# Editing a minibinder against a DUF3088 family protein

The surface this binder covers is a patch of loops, flanked by strands and a bit of helix, that mixes exposed backbone with aromatic and charged side chains. It belongs to a DUF3088 family protein from Alphaproteobacteria, and the sequence may be just one domain.

Target sequence: MKDQLFILAAPFPDGGFDWYCNDCATLEGAMLVNPHWVDKIDVRRVAFPRPRQEIVDLVGPDWQGCPMLVMDKDRAPGDAIIVGDYAILQDVRAIGRALTSRHGGAGPHP

Starting binder, 77 residues: GFFEAVLKMSKEEVKEMLRIMIVLVEEELKKVKDRNDKKYLKRIYRRLRRLLRNLYTEKDLKKAKMIIRVAESWFEQ

This is the structural model for those sequences.
């Protein structure tokens, strides 16, 4: 399975206002810097309301927060959380480092 | 509806809703395990507490009503 990167679609309404998720926006920017990732990963932009069914179908309802990188567990970095047959990262910097390590390109500056 | 009622709240009603929401968010933080959901709820918790301590101006009141509505949407899902 290709790595699955879940991003909140923006803008999204919440409480009567339009928003974007800061960490998701950071990864949108990282993808602009690393255009070759488009052939290496599946980027899935999900709507804000729950349930976020595309995520729930992979890792269950307890893990719906975005951004989220979902990987096969046998190829997972050591800091990933194991959920069923998958491993997930939810920290934006850890996701950036993992994408760079797995697929090359520019990573998050320390 | 409920969001319309929040918009009409007096300053004292806003303070009471802030107190209620702080308790609800604090209890929710004990239940969630998703790291991004925890991060979000912690940020909301800090904003709610800061607003309760510093609710002086009309601008403060508008911001508090906004944060209350955003926090409430979490529990409406």
């Amino acid at each position: 399975m290709k790595d699955q990167l879940f991003i909140l679609a923006a803008p999204f309404p919440d409480g009567g206002f339009d928003w974007y998720c800061n960490d998701c926006a950071t990864l949108e920017g990282a993808m602009l810097v690393n255009p070759h990732w488009v052939d290496k990963i599946d980027v899935r932009r999900v709507a804000f309301p729950r349930p976020r069914q595309e995520i729930v179908d992979l890792v269950g309802p307890d893990w719906q927060g975005c951004p989220m990188l979902v990987m096969d567990k046998d190829r997972a970095p050591g800091d990933a959380i194991i959920v069923g047959d998958y491993a997930i990262l939810q920290d934006v910097r850890a996701i950036g480092r993992a994408l760079t390590s797995r697929h090359g390109g520019a990573g998050p500056h320390p | 509806g409920f969001f319309e009622a929040v918009l009409k709240m007096s300053k004292e009603e806003v303070k009471e809703m802030l107190r209620i929401m702080i308790v609800l968010v604090e209890e929710e933080l004990k239940k969630v395990k998703d790291r991004n959901d925890k991060k979000y709820l912690k940020r909301i918790y800090r904003r709610l507490r800061r607003l309760l301590r510093n609710l002086y101006t009309e601008k403060d009141l508008k911001k508090a009503k906004m944060i209350i509505r955003v926090a409430e949407s979490w529990f409406e899902q």

All structures and binding effects here come from computation, not measurement. Each mutant is built on and compared with the baseline, meaning the best design so far.

## 1. Phe3Leu+Arg35Tyr

Due to Phe3Leu+Arg35Tyr, the predicted interaction is reinforced. Binder Arg35, in helix 3, lies against target Ile81 and hydrogen-bonds through its backbone to Gln90. Tyrosine keeps that bond, trades Ile81 for Gln90 and Asp91, and adds a hydrogen bond to Asp91. In helix 1, Leu3 grazes target Gly15, where phenylalanine has no lasting contact.

A ring with a polar tip plausibly suits this polar loop, though the edits aren't tested separately. Both enter the baseline.

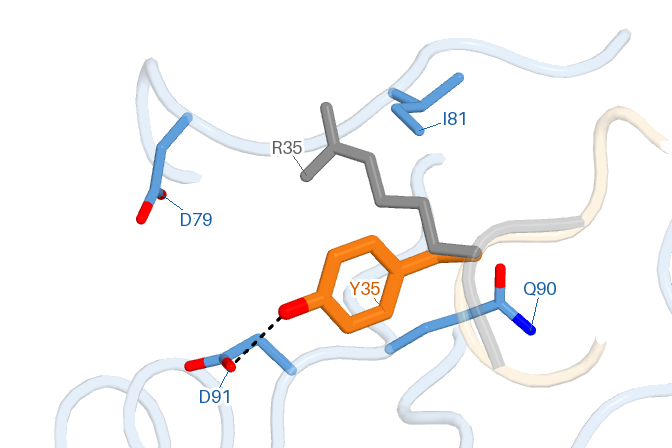
Arg35Tyr near target Ile81, Gln90 and Asp91, with the old side chain gray, the new one orange and target residues blue. In every panel, a dashed line is a polar contact in that particular model; the text follows the consensus of the predictions, so the two can differ.

## 2. Leu55Gly+Arg69Lys

With Leu55Gly+Arg69Lys, the binder is expected to bind about as tightly. Binder loop position 55 stays off the target either way. In helix 4, Lys69 rests against target Gly15 just as arginine does, so that contact apparently needs no guanidinium group. The baseline stays.

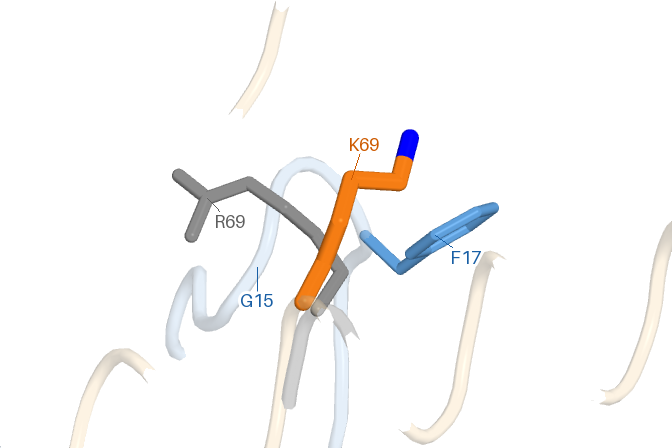
Arg69Lys beside target Gly15 and Phe17.

## 3. Tyr35Met+Asn36Ser

The Tyr35Met+Asn36Ser mutant is predicted to bind more weakly than the baseline. Binder Asn36, in helix 3, nestles against target Gly65, Cys66 and Gln90 and hydrogen-bonds to the backbone of Cys66, Pro67 and Gln90. Its amide both donates and accepts, which suits exposed backbone. The shorter serine retains only the Gly65 contact, while Met35 keeps only its backbone bond to Gln90. Either loss could matter, and neither edit is kept.

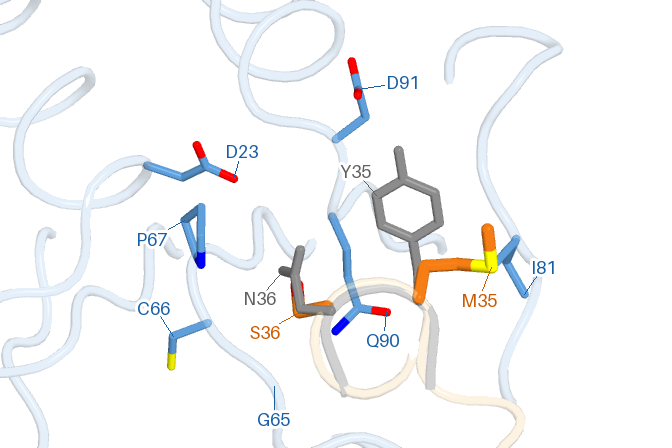
Tyr35Met+Asn36Ser with target Gly65, Cys66, Pro67, Gln90 and Asp91.

## 4. Leu3Ile+Tyr40Phe

If Leu3Ile+Tyr40Phe were made, predicted binding would be much the same. Binder residue 3 shifts its glancing contact from target Gly15 to Gly16. Removing the hydroxyl from binder Tyr40, in helix 3, ends a faint contact with target Asp14. Both positions look peripheral, and the baseline stands.

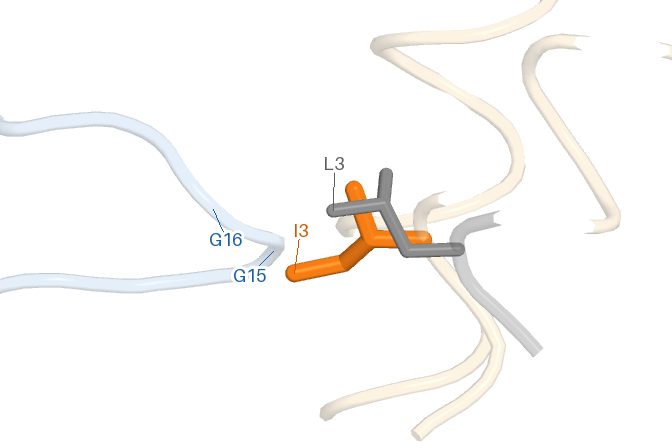
Leu3Ile near target Gly15 and Gly16.

## 5. Asp34Asn+Arg69Phe

Asp34Asn+Arg69Phe is predicted to make this a far looser binder, and it cannot be placed reliably on the target. In the baseline, binder loop residue Asp34 leans on target Trp63 and hydrogen-bonds to Gln90 and the backbone of Gln64 and Gly65.

Carboxylates are good partners for backbone NH groups, so swapping an oxygen for a donor could spoil the fit. However, Phe69 also brings a rigid ring to the position facing target Gly15, so the cause is unresolved. Both edits are dropped.

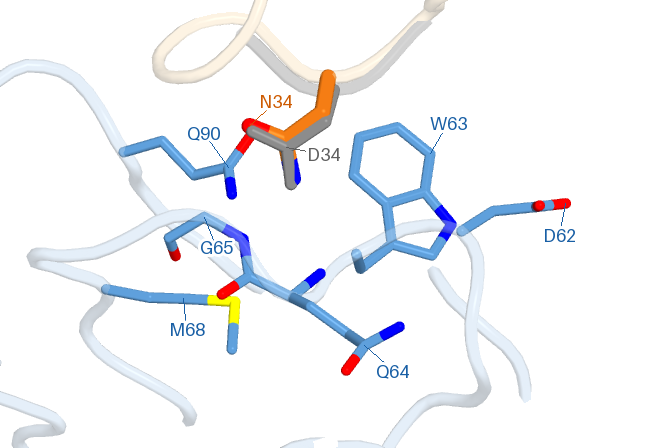
Asp34Asn with target Trp63, Gln64, Gly65 and Gln90.

## 6. Leu3Arg+Asp37Phe

If Leu3Arg+Asp37Phe is engineered in, the target is predicted to find the binder a much looser partner. Binder Asp37, in helix 3, forms a salt bridge with target Arg50. Phenylalanine instead presses against Arg50, Gln64 and Gly65. Arg3 loses touch with the target, while binder Arg69 gains a hydrogen bond to the Gly15 backbone.

The likely lesson is that extra packing doesn't replace a charge pair here. The baseline is unchanged.

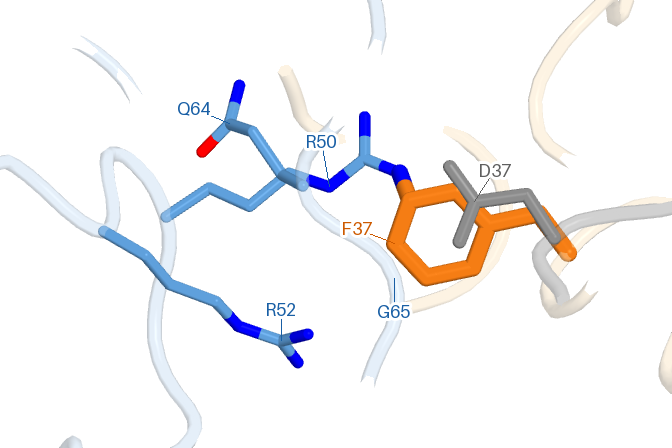
Asp37Phe with target Arg50, Gln64 and Gly65.

## 7. Asp37His+Gln77Asp

Due to Asp37His+Gln77Asp, the modelled interaction is badly undermined. His37 only brushes target Arg50, with no salt bridge. The binder's terminal Gln77 also lies against Arg50, but aspartate there makes no stable contact, so it doesn't replace the lost charge pair.

Binder Asn36 also slips off target Cys66, although Arg69 again bonds to the Gly15 backbone. Weakening both contacts with Arg50 may explain the drop. Neither edit is retained.

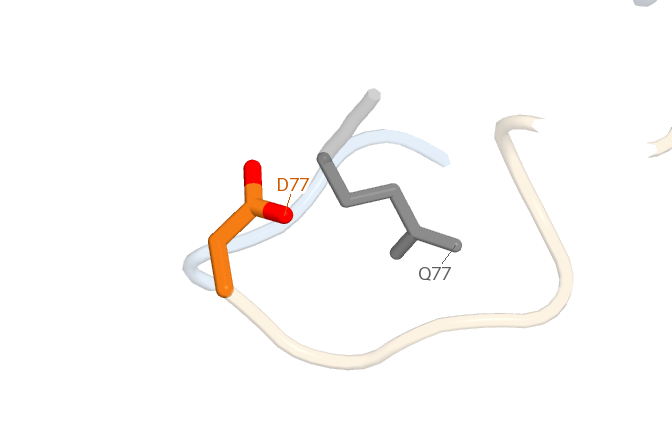
Gln77Asp, with the old binder laid onto the new pose and no target residue close enough to draw.

## 8. Leu3Gln+Tyr35Gln

With Leu3Gln+Tyr35Gln, the binder is expected to hold on about as tightly. Binder Gln3 skims target Gly15 as leucine does. Gln35 gives up target Asp91 but lies along Ile81 and Gln90 and keeps the backbone bond. So the bond to Asp91 seems dispensable, perhaps because other packing compensates. The baseline keeps Leu3 and Tyr35.

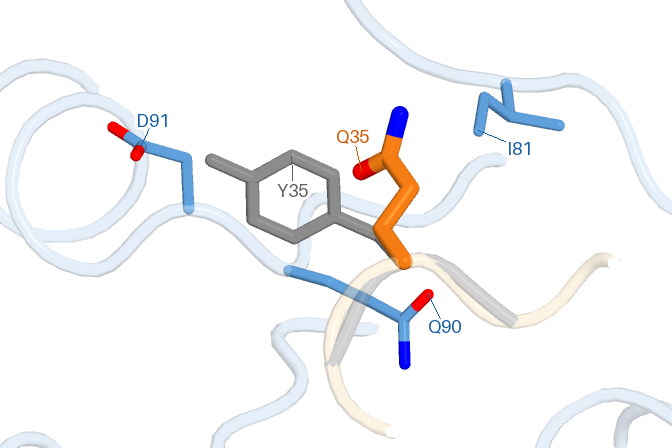
Tyr35Gln with target Ile81, Gln90 and Asp91.

## 9. Lys39Asp+Gln77Glu

The Lys39Asp+Gln77Glu mutant shows far weaker computed binding than the baseline. Binder Lys39, in helix 3, forms a salt bridge with target Asp23. Aspartate removes it and may add repulsion. Glu77 loses glutamine's contact with target Arg50, despite its complementary charge. The charge reversal is the obvious suspect, but it isn't isolated. Both edits are discarded.

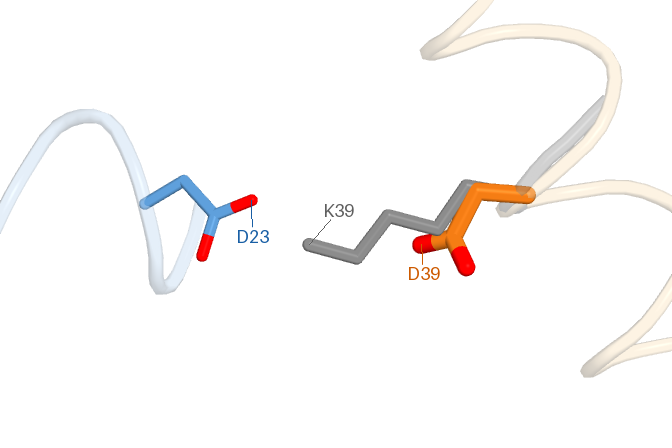
Lys39Asp near target Asp23.

## 10. Asp34Tyr+Met66Val

If Asp34Tyr+Met66Val were made, modelled binding would be severely compromised, and no trustworthy bound arrangement emerges. Tyrosine puts a bulky ring where binder Asp34 hydrogen-bonds to the target loop. Binder Met66, in helix 4, covers target Phe17 and Trp19, which short, branched valine may not reach. Either could be responsible, and the baseline stays.

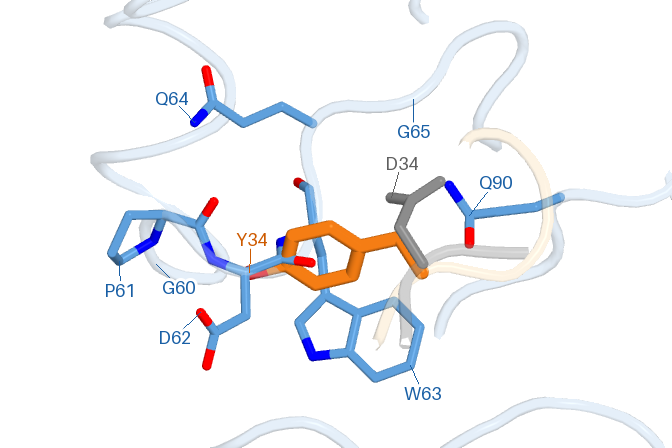
Asp34Tyr, with the mutant laid onto the earlier design's pose, near target Trp63, Gln64, Gly65 and Gln90.

## 11. Tyr35Lys+Asn36Met

Tyr35Lys+Asn36Met is expected to leave the binder much looser than the baseline. Binder Lys35 keeps the backbone bond to target Gln90 but contacts Ile81 instead of Asp91. Met36 still touches target Gly65 and Gln90, yet loses all of asparagine's hydrogen bonds. Lys35 behaves much like the starting arginine, so suspicion leans toward position 36. Neither edit is carried forward.

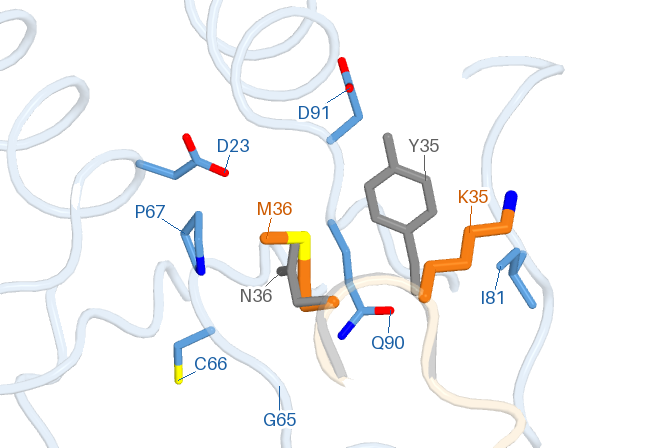
Tyr35Lys+Asn36Met with target Gly65, Cys66, Ile81, Gln90 and Asp91.

## 12. Asp37Ser+Val70Met

If Asp37Ser+Val70Met is engineered in, the target should find the binder a looser partner, going by the prediction. Binder Ser37 abandons the Arg50 salt bridge and just grazes target Gly65. In helix 4, Val70 sits on target Trp19, whereas methionine contacts Asp14.

Other contacts reshuffle. Binder Tyr40 replaces Ser73 in hydrogen-bonding to Asp14, binder Met66 reaches Gly15, and binder Trp74 gains a backbone hydrogen bond to Arg50. These gains apparently don't cover the losses, so the baseline holds.

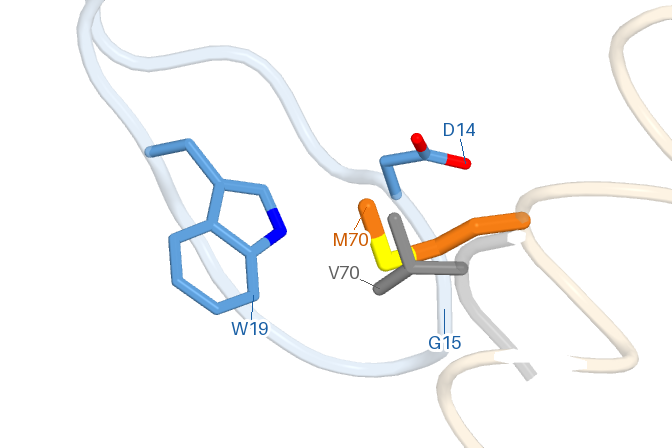
Val70Met with target Asp14, Gly15 and Trp19.

## 13. Val70Asn+Ser73Lys

Due to Val70Asn+Ser73Lys, the computed interaction is sharply weakened. Polar Asn70 loses valine's hydrophobic contact with target Trp19. Further along helix 4, Lys73 turns serine's hydrogen bond with target Asp14 into a salt bridge.

Meanwhile, binder Met66 leaves target Phe17, and binder Asn36 loses its Cys66 contact and its bond to the Gln90 backbone. The new charge pair seems to come with a poorer overall fit. Both edits are dropped.

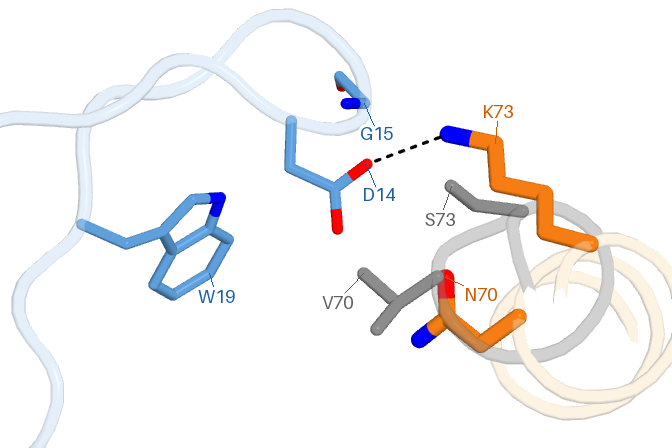
Val70Asn+Ser73Lys with target Asp14, Gly15 and Trp19.

## 14. Asn36Met+Val70Thr

With Asn36Met+Val70Thr, the binder is expected to bind far less tightly. Binder Met36 touches target Asp23, Gly65, Cys66, Pro67 and Gln90, but makes no hydrogen bonds. Thr70 preserves the Trp19 contact, and binder Arg69 gains a bond to the Gly15 backbone.

Methionine probably covers the target's backbone polar groups without satisfying them, though threonine's polarity could also cost something. The baseline stays.

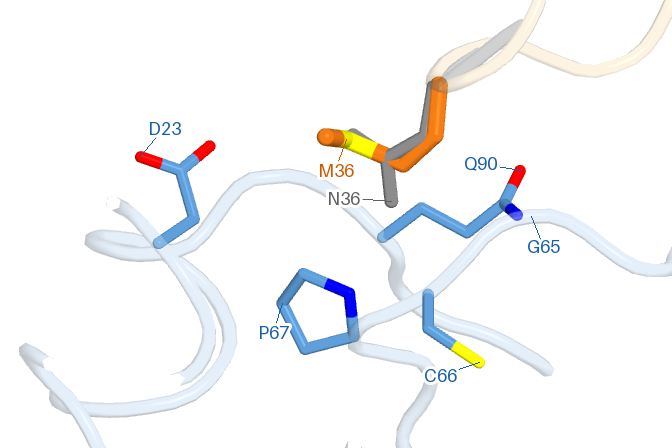
Asn36Met with target Asp23, Gly65, Cys66, Pro67 and Gln90.

## 15. Gly1Ser+Arg69Ala

The Gly1Ser+Arg69Ala mutant is predicted to bind more strongly than the baseline. Binder residue 1 stays off the target, and Ala69 keeps arginine's contact with target Gly15. In this model, binder Leu3 also settles against target Gly16 and Phe17.

Alanine favors helices and has no flexible side chain to immobilize, but the contacts don't clearly explain the gain or assign it to either edit. Both join the baseline.

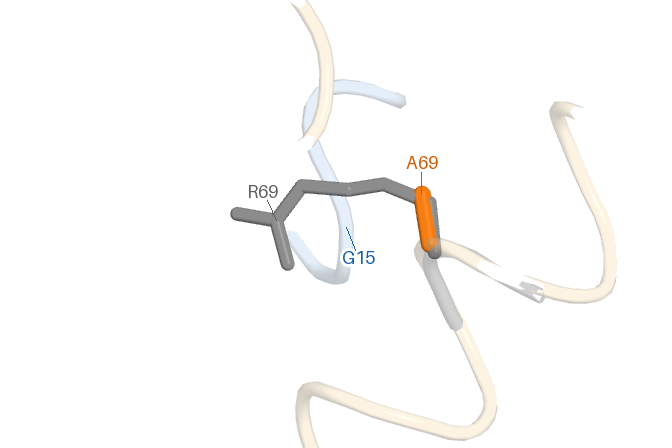
Arg69Ala beside target Gly15.

## 16. Leu3Gln+Tyr35Ser

If Leu3Gln+Tyr35Ser were made, predicted binding would be compromised. Binder Gln3 contacts target Gly15 instead of Gly16 and Phe17. Ser35 keeps its Gln90 contacts but loses Asp91, while binder Val70 picks up target Asp14.

Unlike Gln35 in mutant 8, serine doesn't reach Ile81 to compensate. Leu3 may also matter more in this newer baseline. Neither edit is kept.

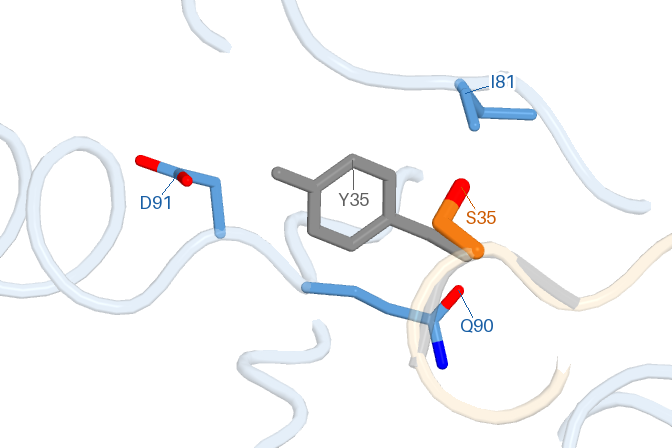
Tyr35Ser with target Ile81, Gln90 and Asp91.

## What this target wants from a binder

The best design is mutant 15, carrying Gly1Ser+Phe3Leu+Arg35Tyr+Arg69Ala. Its interface is confidently modelled, and it is predicted to bind far better than the starting binder.

Final sequence: SFLEAVLKMSKEEVKEMLRIMIVLVEEELKKVKDYNDKKYLKRIYRRLRRLLRNLYTEKDLKKAKMIIAVAESWFEQ

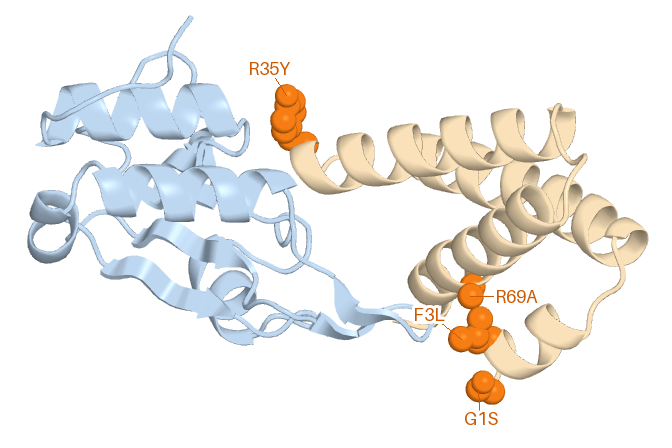
The final complex, with the target pale blue, the binder pale orange and side chains that differ from the start as orange spheres.

Every mutant pairs two edits, so single-position preferences are inferences. The predictions favor a compact polar core, with binder Asp34 and Asn36 hydrogen-bonding to the target's Gln64–Pro67 backbone and Gln90. Around it, they favor Asp37 opposite target Arg50 and Lys39 opposite Asp23. Binder Lys33, never edited, pairs with target Asp62.

Helix 4 appears to need hydrophobic Met66 and Val70 over the target's Phe17/Trp19 patch, with small, polar Ser73 at Asp14. Binder position 35 fares best with tyrosine or glutamine, position 69 needs nothing larger than alanine, and Leu3 adds contact at the edge.

The predictions discourage replacing Asp34 or Asn36, breaking the salt bridges at 37 and 39, or putting an acid at 77 just because target Arg50 is nearby. Above all, they argue against trading well-matched polar contacts for hydrophobic bulk.